The target is a plasmid stabilization system family protein from Pseudomonas.

Target sequence: MPQIELSEKADSDLEAIHEHYAGLMGHQRADEVVSTILESIEQLATFTGMGRPSQAPDVRELVLTRYPFLVSYVVRSQVVFIVRVLHERNERLNTPKIPDQFS

Starting binder sequence: MEELIELARELAKLMLEAKLEGKKTGDEKEGRRRIRRLISDGWHEARERGLNSALLYALAFRFAHALKEAKDEKDYWKRVEAQIEEFEAAN

Every structure and binding outcome described here is a computational prediction, and none comes from an experiment.

Problem: In the starting binder, Arg47 on helix 2 only grazes target Ile4, Glu42 and Ala45. How does p.Arg47Leu compare with this first running best?

Solution: The mutant scores about level, and the starting design stays. Leu47 rests against target Glu42. Arginine's positive charge therefore seems dispensable here, despite the acidic neighbor.

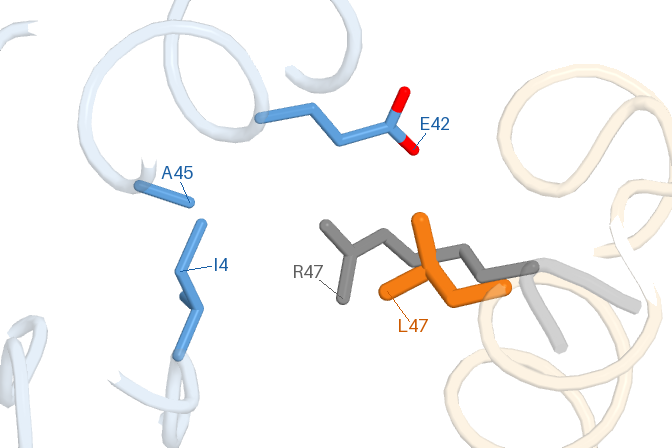
The change p.Arg47Leu, with the old side chain in gray, the new one in orange, and target Ile4, Glu42 and Ala45 in blue. The close-ups each come from a single predicted structure, whose polar contacts are dashed; the discussion ignores those that don't recur across predictions.

Problem: On binder helix 3, Leu55 brushes target Ser35, while Phe61 lies against target Leu14, Glu15, His18 and Val34. What follows from p.Leu55Asp with p.Phe61Tyr?

Solution: The modelled interface deteriorates. Asp55 finds no lasting partner, and Tyr61 keeps target Glu15 and His18 but leaves Leu14 and Val34. Among other shifts, binder Tyr57 loses its hydrogen bond to target Asp11, and binder Lys68 its salt bridge to target Glu15. The added hydroxyl may suit the nonpolar patch poorly, though Asp55 could also be responsible.

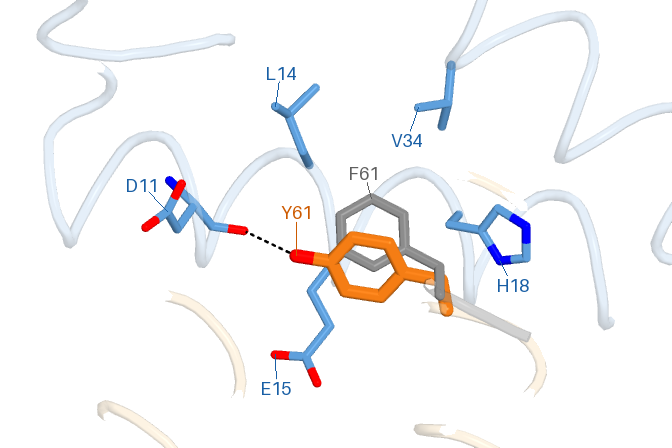
The change p.Phe61Tyr among target Asp11, Leu14, Glu15, His18 and Val34.

Problem: Binder Ser53, on helix 3, hydrogen-bonds to target Glu42. What if p.Ser53Tyr accompanies p.Phe61Tyr, which again alters the ring lying on target Leu14 and Val34?

Solution: This pair is disfavored by the calculation. The binder cannot be placed reliably, so no contacts explain the result. Both mutants carrying Tyr61 fall behind, but neither tests it alone.

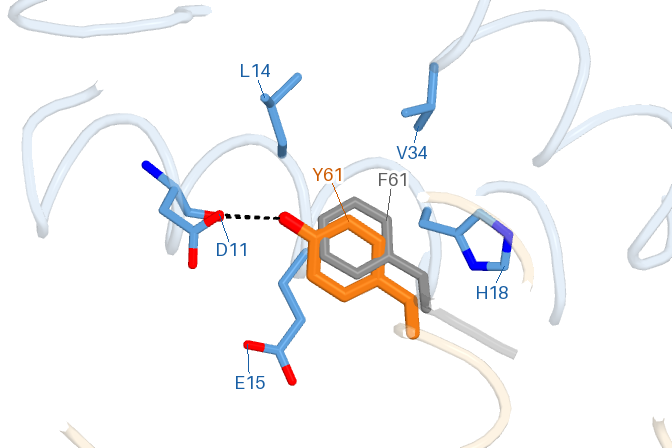
This mutant's p.Phe61Tyr, shown with target Leu14, Glu15, His18 and Val34.

Problem: Binder Arg47 skims target Ile4, Glu42 and Ala45. How does the short, polar side chain introduced by p.Arg47Asn fare?

Solution: The change is predicted to impair binding. Asn47 makes only glancing contact with target Glu42. Since leucine is tolerated, lost charge is an unlikely cause. Arginine and leucine both offer more hydrocarbon surface and favor a helix more than asparagine does, and either property may matter.

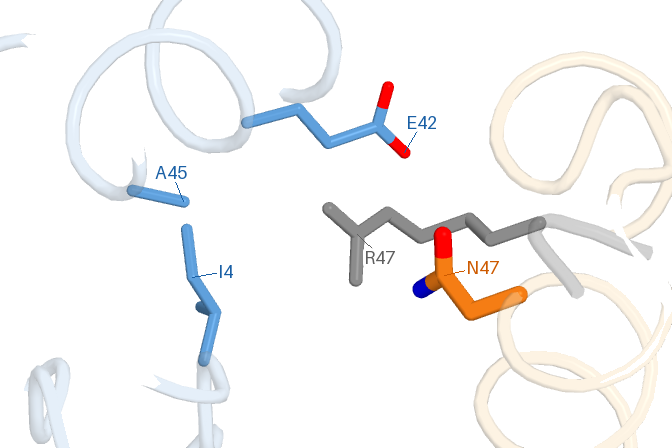
The change p.Arg47Asn beside target Ile4, Glu42 and Ala45.

Problem: Binder Leu55 scarcely reaches target Ser35. What does the larger, aromatic side chain of p.Leu55Phe do?

Solution: The mutant scores below the running best. Its position on the target is uncertain, leaving no contacts to interpret. The ring might disturb the binder's own helix packing.

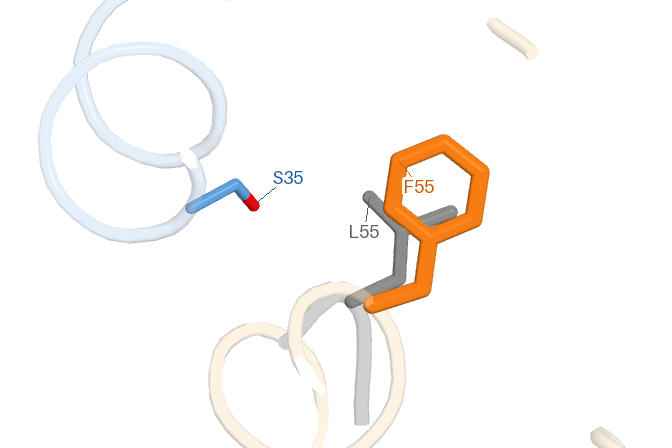
The change p.Leu55Phe near target Ser35.

Problem: Binder Arg36, on helix 2, leans on target Asp11, and binder Phe87, on helix 4, lightly touches target Asp31. How does p.Arg36Tyr with p.Phe87His compare?

Solution: The modelled interaction gets much weaker, and no dependable arrangement of the complex emerges. Removing a positive charge beside target Asp11 may be costly, as may losing a hydrophobic ring that could support the binder's fold. The two effects cannot be separated.

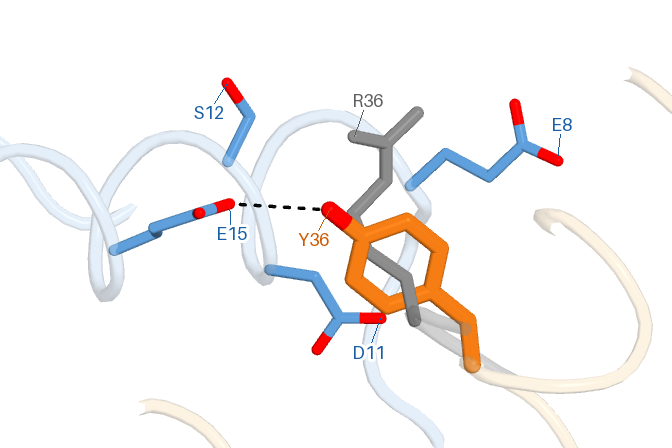
The change p.Arg36Tyr with target Glu8, Asp11, Ser12 and Glu15.

Problem: On binder helix 3, Ser53 hydrogen-bonds to target Glu42 and Ala58 sits against target Asp31. What is the effect of p.Ser53Arg plus p.Ala58Tyr?

Solution: The calculation strongly disfavors this mutant and gives no trustworthy placement. Both changes enlarge small residues facing the target, so crowding is a plausible cause, at either site or both.

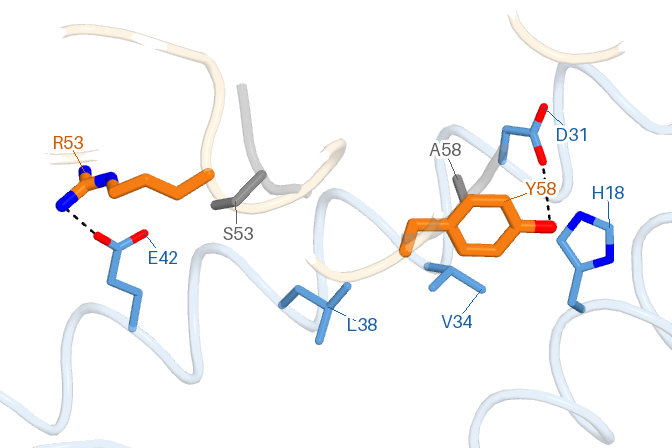
The changes p.Ala58Tyr and p.Ser53Arg with target His18, Asp31, Val34, Leu38 and Glu42.

Problem: Binder Arg36 contacts target Asp11. Binder Arg62, on helix 3, lies against target His27 and forms a salt bridge with target Asp31. What comes of p.Arg36Lys with p.Arg62Tyr?

Solution: Together they are predicted to impair binding. The complex is too uncertain for its contacts to be read. Lysine keeps its position's charge with less reach, whereas tyrosine cannot form a salt bridge, and either difference could contribute.

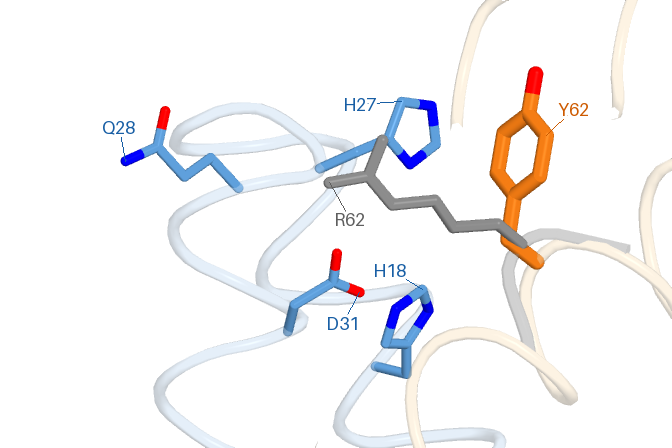
The change p.Arg62Tyr near target His18, His27, Gln28 and Asp31.

Problem: Binder Trp43, on helix 2, covers target Ile4, Leu6, Leu38 and Glu42, and hydrogen-bonds to that glutamate. Binder Arg62 engages target His27 and Asp31. How does p.Trp43Ile with p.Arg62His fare?

Solution: The modelled interface deteriorates. The binder shifts, leaving Ile43 just brushing target Glu42 and His62 against target Asp31 without a salt bridge. Binder Tyr57 loses its hold on target Asp11 and Leu14, while binder Ser40 gains hydrogen bonding to target Gln3. Isoleucine is probably too small to span the hydrophobic patch, although His62 may share the blame.

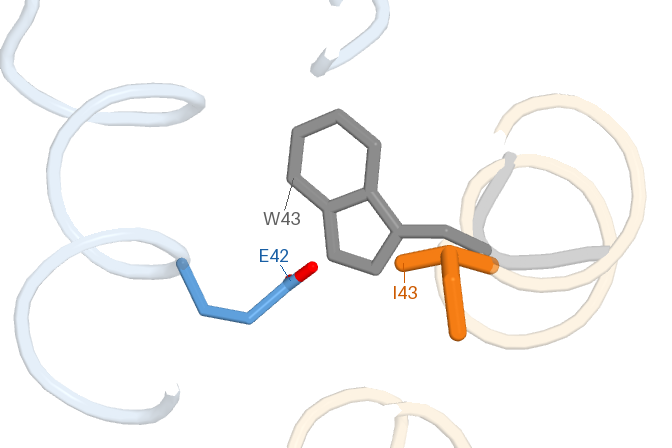
The change p.Trp43Ile near target Glu42, with the old binder superimposed on the new pose.

Problem: What happens when p.Arg62Asn alone replaces the binder arginine that touches target His27 and pairs with target Asp31?

Solution: Predicted binding is essentially unchanged, so the starting design remains the running best. Asn62 hydrogen-bonds to target Asp31, and binder Ala58 gains contact with target Val34. These contacts apparently make up for the salt bridge, suggesting that this position need not be charged.

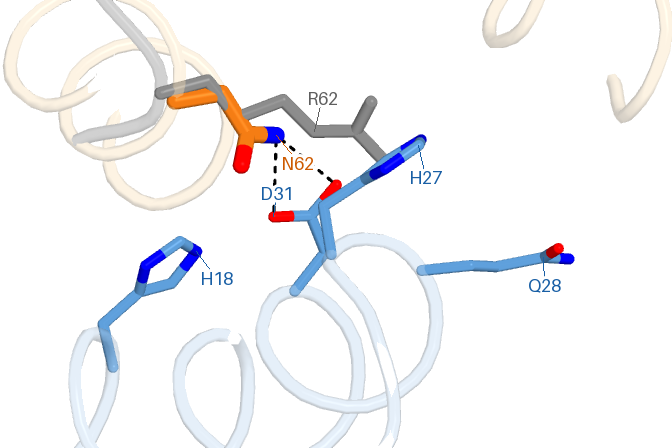
The change p.Arg62Asn with target His18, His27, Gln28 and Asp31.

Problem: Binder Ser40, on helix 2, hardly meets target Asp11, and binder Ala54, on helix 3, nestles against target Ser35 and Leu38. What do p.Ser40Gln and p.Ala54Arg do together?

Solution: The modelled interaction gets much stronger, and this mutant becomes the running best. Gln40 contacts target Leu6 and Asp11, hydrogen-bonding to the backbone of the former and also to the latter. Arg54 stretches over target Ser35, Leu38, Glu39 and Glu42, forming a salt bridge with the last. Binder Arg37 also pairs with target Glu5, while binder Tyr57 leaves target Leu6. Glutamine's length plausibly lets it reach a target strand that serine cannot, but this mutant does not show which change deserves the credit.

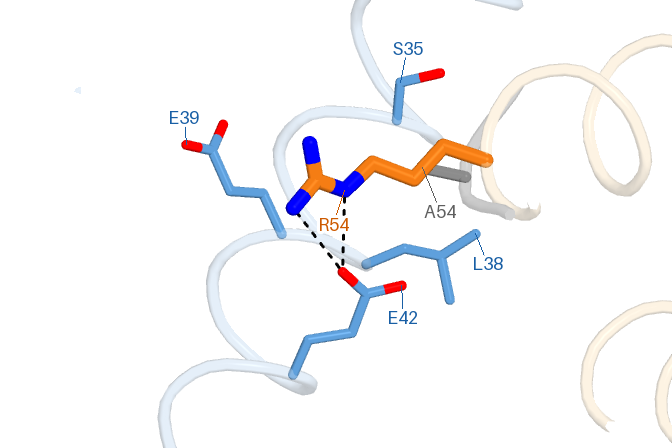
The change p.Ala54Arg alongside target Ser35, Leu38, Glu39 and Glu42.

Problem: Binder Gln40 now bonds to target Asp11 and the backbone of target Leu6, and binder Lys68, on helix 3, forms a salt bridge with target Glu19. How does p.Gln40Glu with p.Lys68Asn compare?

Solution: It scores below the running best. Glu40 keeps the backbone bond but brings a negative charge close to target Asp11. Asn68 has no stable contact, and binder Arg37 parts from target Glu5. Both changes make the binder more negative against an acidic surface, which likely explains the decline.

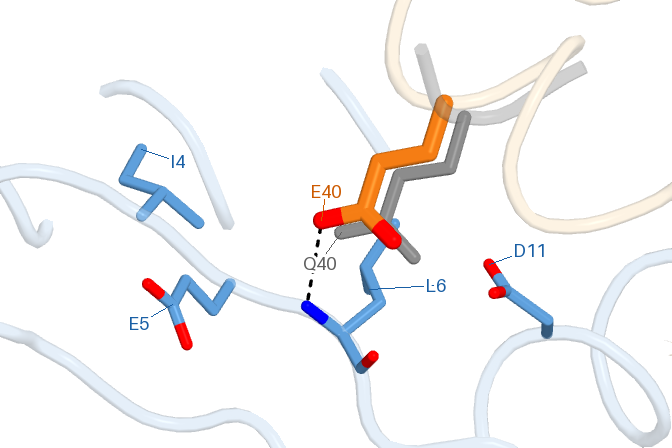
The change p.Gln40Glu beside target Ile4, Glu5, Leu6 and Asp11.

Problem: Binder Ser53 hydrogen-bonds to target Glu42, and binder Gln83, on helix 4, to target His27. What results from p.Ser53Ala with p.Gln83His?

Solution: The modelled interface improves, and both changes join the running best. Ala53 has no persistent target contact, His83 rests on target His27, and the salt bridge from binder Arg37 to target Glu5 drops out. These contacts do not readily explain the gain. Alanine may steady its helix, or the two histidine rings may fit well together.

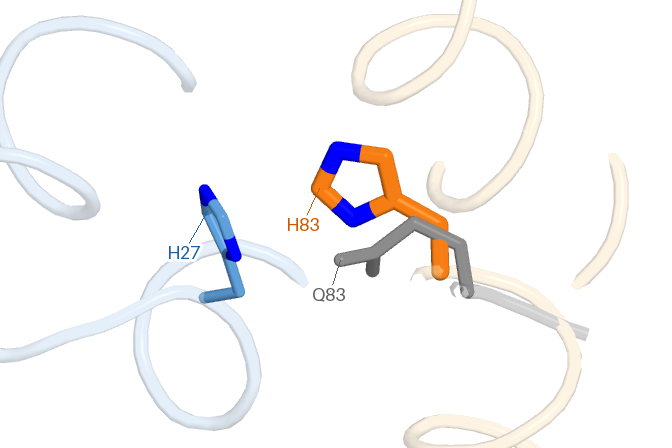
The change p.Gln83His next to target His27.

Problem: Binder Arg36 now touches target Asp11 and Ser12 and forms a salt bridge with target Glu15, while binder His83 meets target His27. What about p.Arg36Ala with p.His83Met?

Solution: The modelled interaction gets weaker, and neither change is kept. Ala36 retains only the contact with target Asp11, and Met83 does not settle on the target. The lost charge pair, the lost ring contact or both may account for this.

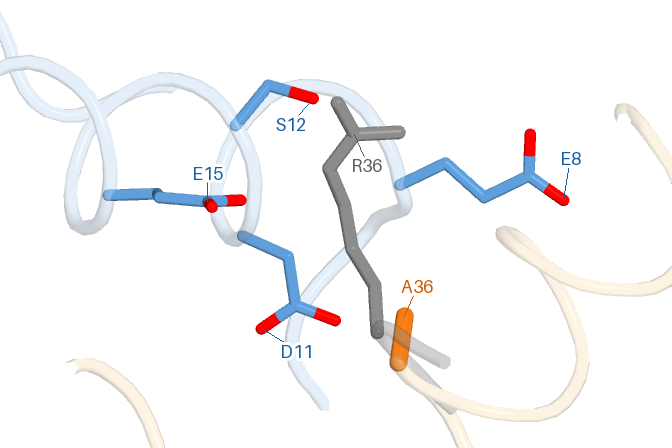
The change p.Arg36Ala among target Glu8, Asp11, Ser12 and Glu15.

Problem: Binder Arg54 lies across target Ser35, Leu38, Glu39 and Glu42, with a salt bridge to Glu42. What does p.Arg54Ala do by itself?

Solution: The change is predicted to improve binding greatly, and it is carried forward. Ala54 touches only target Ser35, but binder Trp43 now reaches target Ile41, binder Arg47 settles against target Glu42, and binder Arg36 forms a salt bridge with target Asp11 while leaving Ser12. Binder Gln40 gives up its hydrogen bond to target Asp11. A small residue may let its neighbors seat better, outweighing arginine's own contacts. This also points to Gln40 as the source of the earlier joint gain, although binder positions 53 and 83 now differ.

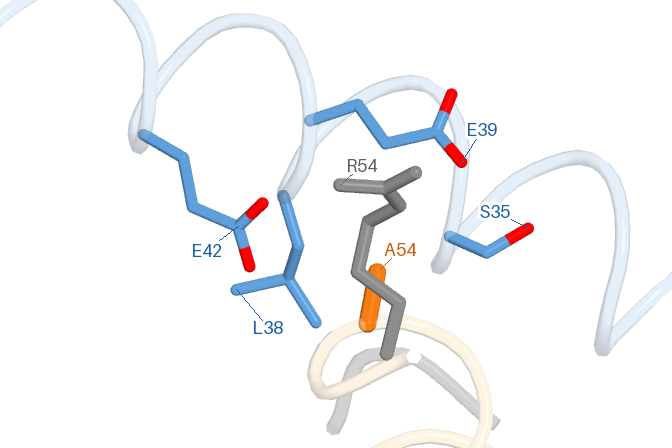
The change p.Arg54Ala with target Ser35, Leu38, Glu39 and Glu42.

Problem: Binder Arg36 pairs with target Asp11, and binder Trp43 spans target Ile4, Leu6, Leu38, Ile41 and Glu42. How does p.Arg36Lys with p.Trp43Asn fare?

Solution: The mutant is disfavored by the calculation, and the running best stands. Lys36 touches target Asp11 without a salt bridge, and Asn43 merely grazes target Glu42. Uncovering the hydrophobic patch is a likely cost, as with Ile43, but the lysine may contribute too.

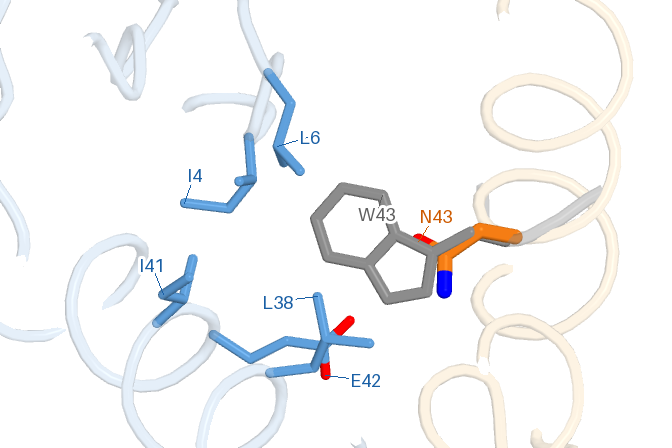
The change p.Trp43Asn facing target Ile4, Leu6, Leu38, Ile41 and Glu42.

The best design overall carries p.Ser40Gln, p.Ser53Ala and p.Gln83His. It scores far above the start, and its interface is predicted with confidence.

Final binder sequence: MEELIELARELAKLMLEAKLEGKKTGDEKEGRRRIRRLIQDGWHEARERGLNAALLYALAFRFAHALKEAKDEKDYWKRVEAHIEEFEAAN

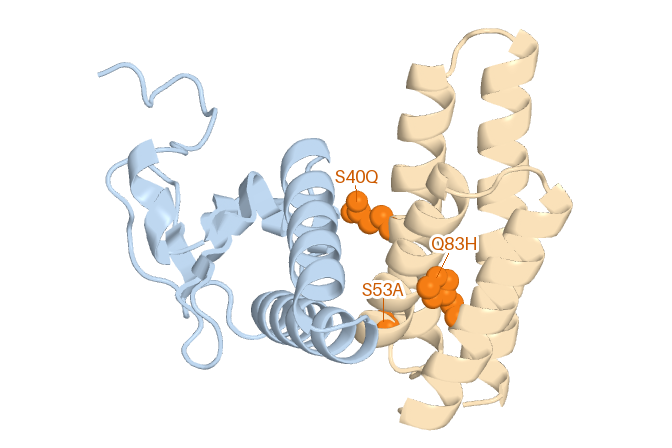
The whole final complex, with the target in pale blue, the binder in pale orange, and side chains that differ from the start as orange spheres.

For this target, the predictions favor a binder with an aromatic center. Binder Trp43 covers the patch around target Ile4, Leu6, Leu38 and Ile41, binder Phe61 covers target Leu14 and Val34, and binder Tyr57, never varied, contacts target Leu6 and Leu38 while bonding to Asp11. Beside these, binder position 40 appears to suit a neutral amide long enough to reach the backbone of target Leu6.

Around that center, the favored design sets binder Arg36, Arg37, Arg62 and Lys68 against target acids, and binder His83 against target His27. It keeps alanine at binder positions 53, 54 and 58, with the clearest evidence at 54. In the starting binder, position 62 also accepts asparagine and position 47 leucine.

The calculation disfavors binder Arg54, Asn47 and Phe55 in single changes. On the less direct evidence of paired changes, it also argues against shrinking binder Trp43, adding a hydroxyl to Phe61, replacing Arg36, placing bulky residues at 53 or 58, and bringing a negative charge close to target Asp11.